Notebook: nanobody variants against a sulfhydryl oxidase

The target was a sulfhydryl oxidase from Protostomia, possibly one domain of the full protein: MFVGTIGITGCPLDKLSLGRATWSLLHTMAAYYPEKPTAQQQKEMAGFIKGLSTFYPCLPCAIDFRKNLVLNPPELGSRHELSGWLCLQHNLVNKKCHKPLFDCSRVLERWRYGWADGSCDLPGMD
The starting design was a nanobody, with residues numbered straight along the chain: DVQLVESGGGLVQAGGSLRVSCAASGRTFDVSIMGWFRQAPGKEREFVAAIVVELGTAYYADSVKGRFTISRDSAKNTVYLQMNSLKPEDTAVYYCAARADTLSYSRGRPGKYAYWGQGTQVTVSS
No binding was measured for anything below; the structures and the effects on binding are all computed predictions.

For Arg107Phe together with Arg109Tyr, the model expected binding to fall sharply. Both positions are in CDR3, the binder's third binding loop. In the starting design, Arg107 made a salt bridge with target Asp121, and its side chain hydrogen-bonded to the backbone of target Tyr113. Arg109 packed against target Gly124 and Asp126 and made a salt bridge with Asp126. The variant gave no trustworthy placement on the target, so its new contacts could not be read. Both replacements removed a positive charge that had faced an acidic residue, which may be why, but this pair could not divide the blame. The starting design remained the working design.

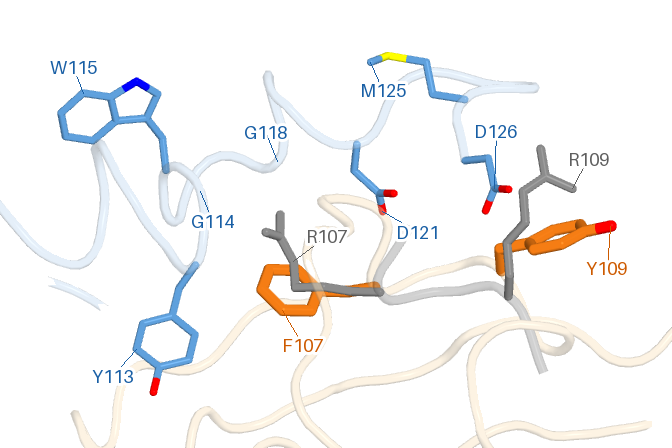
Close-up of Arg107Phe and Arg109Tyr, with the old side chains gray, the new ones orange, and target residues including Tyr113, Asp121 and Asp126 blue. These views use one predicted model apiece and draw its polar contacts as dashes; the text follows the consensus of the predictions, so the two can differ.

Looked at Arg107Phe alone. Predicted call: greatly reduces binding. Again the model could not settle on a pose. With Arg109 left in place, this one replacement was enough for a large predicted loss. Phenylalanine is uncharged and cannot form a salt bridge with target Asp121, which probably matters here. The working design was unchanged.

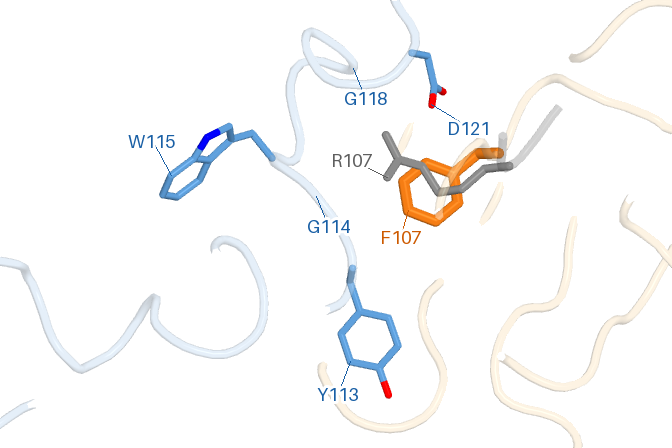
Close-up of Arg107Phe, with target residues including Tyr113, Gly114 and Asp121.

CDR3 pair Asp101Tyr and Arg107Phe in the binder: predicted to weaken binding to the target greatly. Asp101 had packed on target Tyr32 and formed a salt bridge with target Arg112. No reliable pose came back, so the fate of those contacts is unknown. Arg107Phe had already produced a large predicted loss by itself, so this variant says little about tyrosine at 101. Neither replacement was kept.

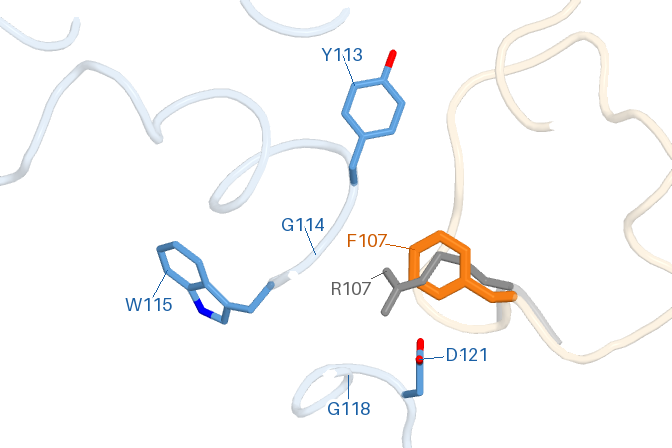
Close-up of Arg107Phe from this variant, laid onto the earlier design's pose, with target residues including Tyr113 and Asp121.

For Asp101Ser, the model expected binding to hold about level. The salt bridge from Asp101 to target Arg112 disappeared, and so did the packing on target Tyr32, but Ser101 hydrogen-bonded to Arg112 instead. That polar contact may have made up for the lost charge pairing. With no predicted gain, the working design kept Asp101.

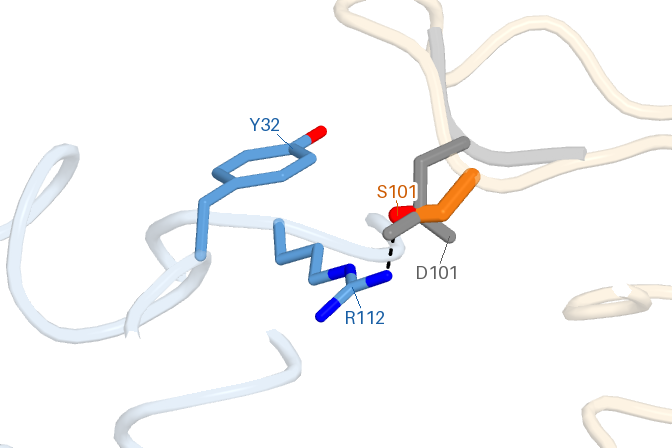
Close-up of Asp101Ser, with target residues Tyr32 and Arg112.

Looked at Ser104Gly, also in CDR3. Predicted call: does next to nothing to binding. Ser104 had no lasting contact with the target, and Gly104 only grazed target Tyr32, Arg112 and Asp126. Nearby, the backbone of Ser106 gained a hydrogen bond to Asp126, while Thr102 lost its backbone hydrogen bond to Tyr32 and Arg109 lost its salt bridge with Asp126. These changes may roughly have cancelled. Ser104 stayed in the working design.

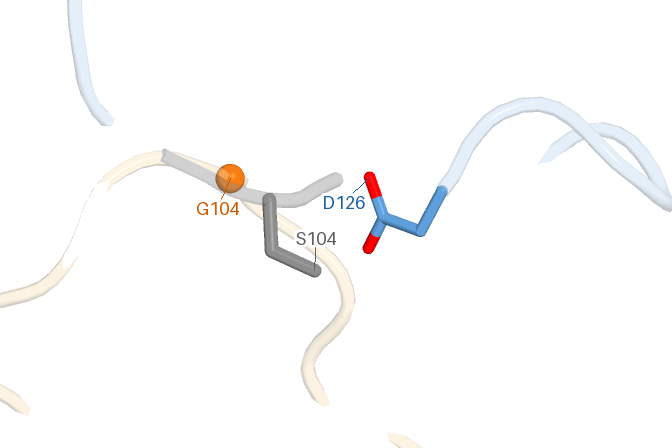
Close-up of Ser104Gly, with target residue Asp126.

CDR2 replacement Tyr59Phe in the binder: predicted to leave binding to the target much as it was. Tyr59, in the second binding loop, had hydrogen-bonded through its side chain to the backbone of target Gly114 and packed on target Ala116. Phe59 lacks the hydroxyl group, and it made only glancing contact with target Gly118 and Asp121. The lost contacts were apparently worth little in the prediction. Tyr59 was retained.

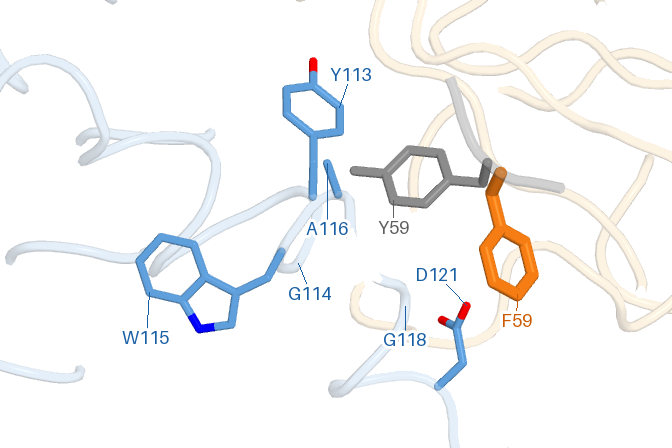
Close-up of Tyr59Phe, with target residues including Gly114, Ala116 and Gly118.

For Arg107Lys together with Gly108Arg, the model expected binding to rise. Lys107 kept the salt bridge with target Asp121 and the side-chain hydrogen bond to the backbone of target Tyr113, and it also packed on Asp121. Gly108 had made no steady contact, whereas Arg108 packed on Asp121 and hydrogen-bonded to its backbone. Tyr59 moved its hydrogen bond from the backbone of Gly114 to that of Trp115 and packed on Gly118; Tyr105 exchanged packing on Met125 for packing on Tyr113. More positive charge beside an acidic residue is a plausible reason, though the two replacements were not tested apart. Both were carried into the working design.

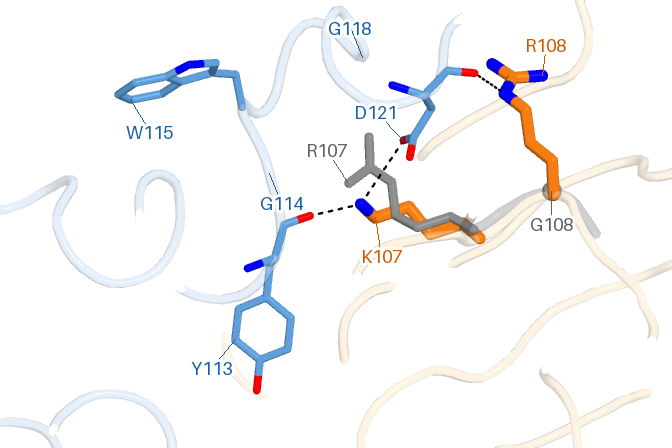
Close-up of Arg107Lys and Gly108Arg, with target residues including Tyr113 and Asp121.

Looked at Val52Phe in CDR2. Predicted call: greatly reduces binding. Val52 had packed on target Tyr113. With phenylalanine there, the model gave no dependable pose. The larger ring may simply not fit where valine did, although without a pose that remains a guess. Val52 stayed.

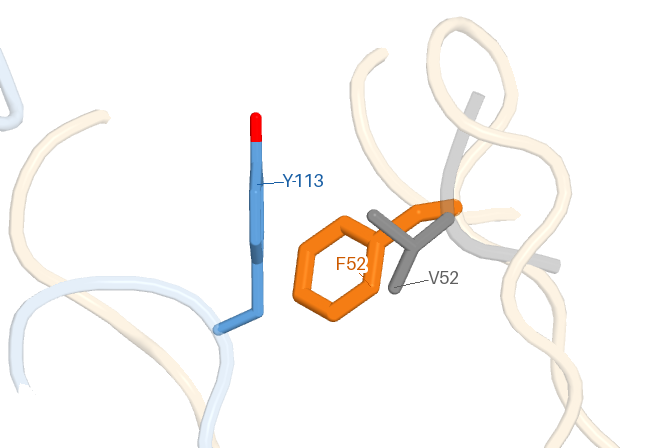
Close-up of Val52Phe, with target residue Tyr113.

CDR3 replacement Ser104Gly, now beside Lys107 and Arg108 in the binder: predicted to strengthen binding to the target. Ser104 had only grazed target Tyr32 and Asp126; the backbone of Gly104 hydrogen-bonded to Tyr32. Elsewhere, Glu54 gained a salt bridge with target Arg112, and the binder's Arg99 gained one with Asp126. Thr102 lost its backbone hydrogen bond to Tyr32, and Arg108 no longer packed on Asp121. Having no side chain, glycine may have let the loop come closer. The same replacement had been predicted neutral in the starting design, so its value seems to depend on its neighbors. Gly104 joined the working design.

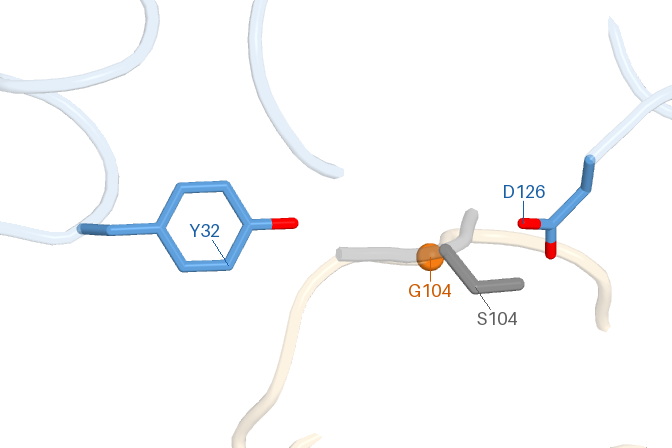
Close-up of Ser104Gly, with target residues Tyr32 and Asp126.

For Lys107Phe, the model expected binding to fall sharply. Lys107 had held target Asp121 by a salt bridge and the backbone of target Tyr113 by a hydrogen bond. Phe107 merely brushed Tyr113, Gly114 and Asp121. Arg108 picked up packing and a salt bridge with Asp121, and Thr102 regained its backbone hydrogen bond to Tyr32, but Tyr59 lost its hydrogen bond to Trp115 and its packing on Gly118, and Arg99 lost its salt bridge with Asp126. As with Arg107Phe, the likely problem was an uncharged side chain facing an acidic residue. Lys107 was kept.

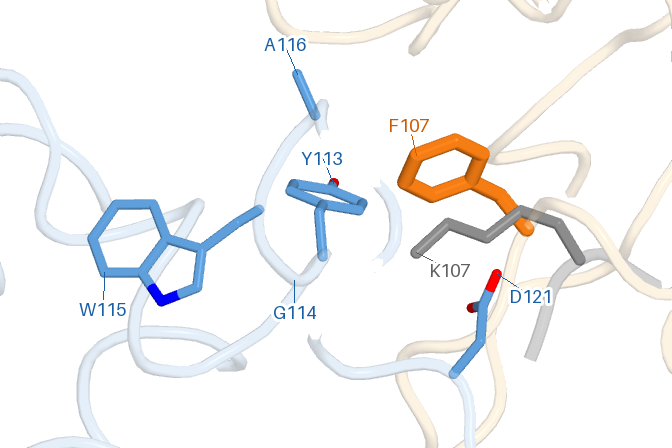
Close-up of Lys107Phe, with target residues including Tyr113, Gly114 and Asp121.

Looked at Asp101Ser again, this time with Gly104, Lys107 and Arg108 present. Predicted call: enhances binding. Asp101 had a salt bridge with target Arg112; Ser101 scarcely met that residue, and Glu54 lost its own salt bridge with Arg112. On contacts alone this looks like a loss, so they do not explain the predicted gain. Ser101 entered the working design.

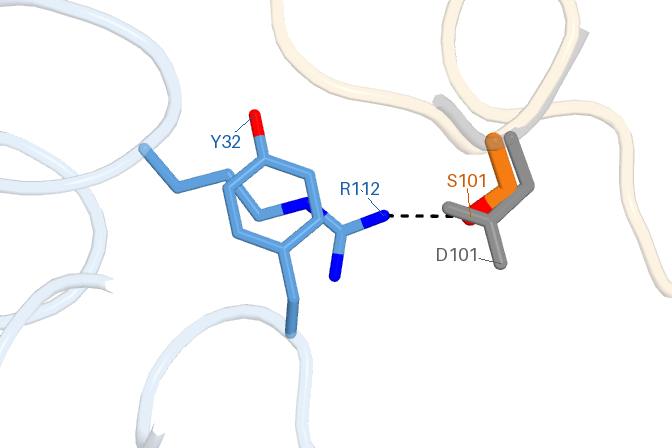
Close-up of Asp101Ser, with target residues Tyr32 and Arg112.

CDR3 replacement Gly104Ala in the binder: predicted to weaken binding to the target greatly. The backbone hydrogen bond from Gly104 to target Tyr32 was lost, and Ala104 made only slight contact with Tyr32 and Asp126. The binder's Lys112 gained packing and a salt bridge with Asp126, while Arg99 lost its salt bridge there. Even a small added side chain may have kept the loop from sitting as closely. The working design kept Gly104.

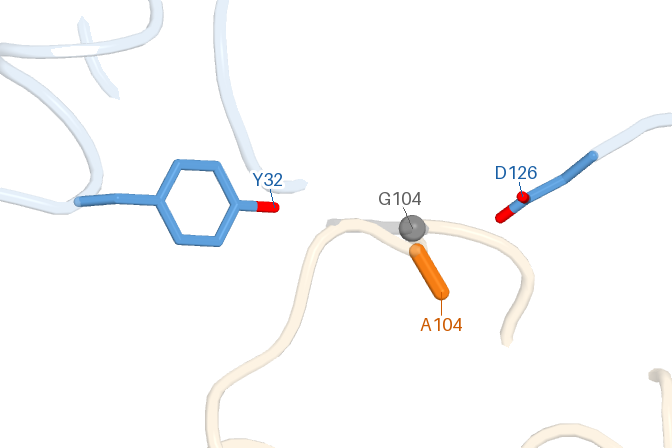
Close-up of Gly104Ala, with target residues Tyr32 and Asp126.

For Tyr59Phe in the updated working design, the model expected binding to hold about level. The side-chain hydrogen bond to the backbone of target Trp115 went, but packing on target Ala116 and Gly118 remained. The aromatic ring probably did most of the useful work here, with the hydroxyl adding little. Tyr59 stayed.

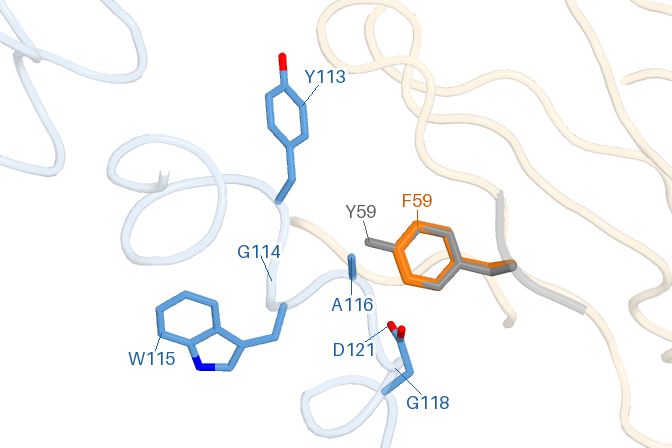
Close-up of Tyr59Phe, with target residues including Trp115, Ala116 and Gly118.

Looked at Glu54Gln together with Tyr105Leu. Predicted call: greatly reduces binding. Glu54 had made a salt bridge with target Arg79, packed on target His80 and Tyr113 and hydrogen-bonded to Tyr113, despite lying near the like-charged target Glu35. Tyr105 had packed on Tyr113, Cys120, Met125 and Asp126, with hydrogen bonds to Asp126 from both its backbone and its side chain. The variant had no reliable pose. Glutamine gives up the charge and leucine the aromatic ring and hydroxyl; either loss could matter, and the pair cannot say which did. Neither was adopted.

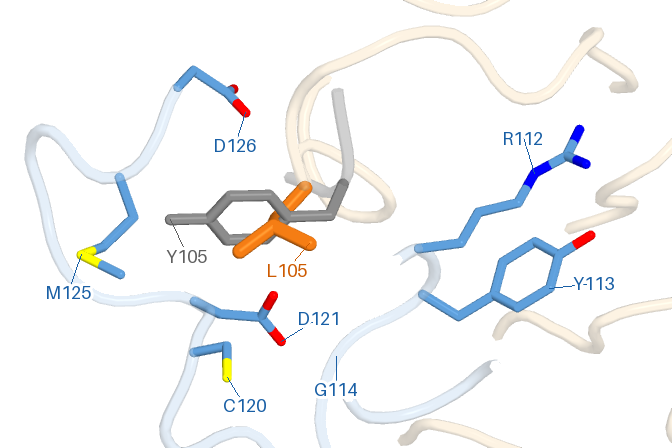
Close-up of Tyr105Leu, with target residues including Tyr113, Cys120, Met125 and Asp126.

CDR2 pair Leu55Asn and Thr57Gly in the binder: predicted to weaken binding to the target greatly. Leu55 had packed on target Leu108 and Tyr113, but Asn55 just touched Tyr113. Thr57 had packed on target Ala116, and Gly57 had no lasting contact. Tyr59 also lost its hydrogen bond to the backbone of Trp115, a loss that had cost little in Tyr59Phe. Swapping a greasy side chain for a polar one is a likely contributor, but the two replacements were not separated. Leu55 and Thr57 were kept.

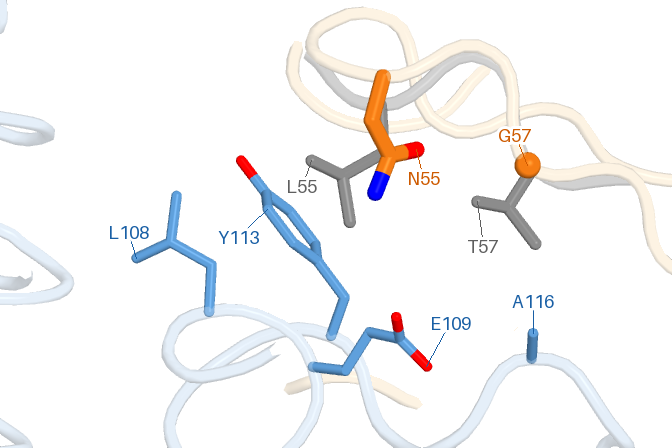
Close-up of Leu55Asn and Thr57Gly, with target residues Leu108, Glu109, Tyr113 and Ala116.

The working design at this point was the best overall, predicted to bind far better than the start. It carried Asp101Ser, Ser104Gly, Arg107Lys and Gly108Arg: DVQLVESGGGLVQAGGSLRVSCAASGRTFDVSIMGWFRQAPGKEREFVAAIVVELGTAYYADSVKGRFTISRDSAKNTVYLQMNSLKPEDTAVYYCAARASTLGYSKRRPGKYAYWGQGTQVTVSS

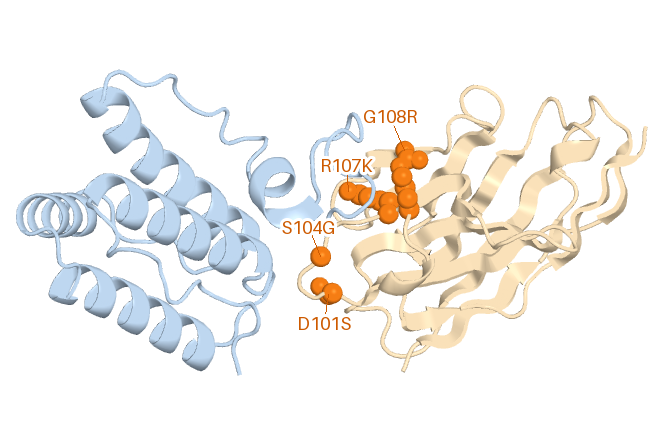
The whole final complex, with the target pale blue, the binder pale orange, and the side chains that differ from the start shown as orange spheres.

For this target, the predictions favored a positive side chain at binder position 107, facing target Asp121: arginine and lysine both served, and phenylalanine failed in both settings. Arginine at 108 looked helpful, though it was tested only alongside Lys107. Position 104 favored glycine once those two were in place, and alanine there is best avoided. Serine at 101 ranged from neutral to helpful, for reasons the contacts leave open. In CDR2, position 52 favored small, greasy valine over bulky phenylalanine against target Tyr113, while position 59 needed an aromatic ring at most, since tyrosine and phenylalanine were predicted equal. Glu54, Tyr105, Leu55 and Thr57 are sensibly left alone: they carry many of the modelled contacts, and changing them in pairs was predicted to be costly, although which member of each pair mattered is unresolved. The same doubt covers Arg109, whose replacement was tried only with Arg107Phe.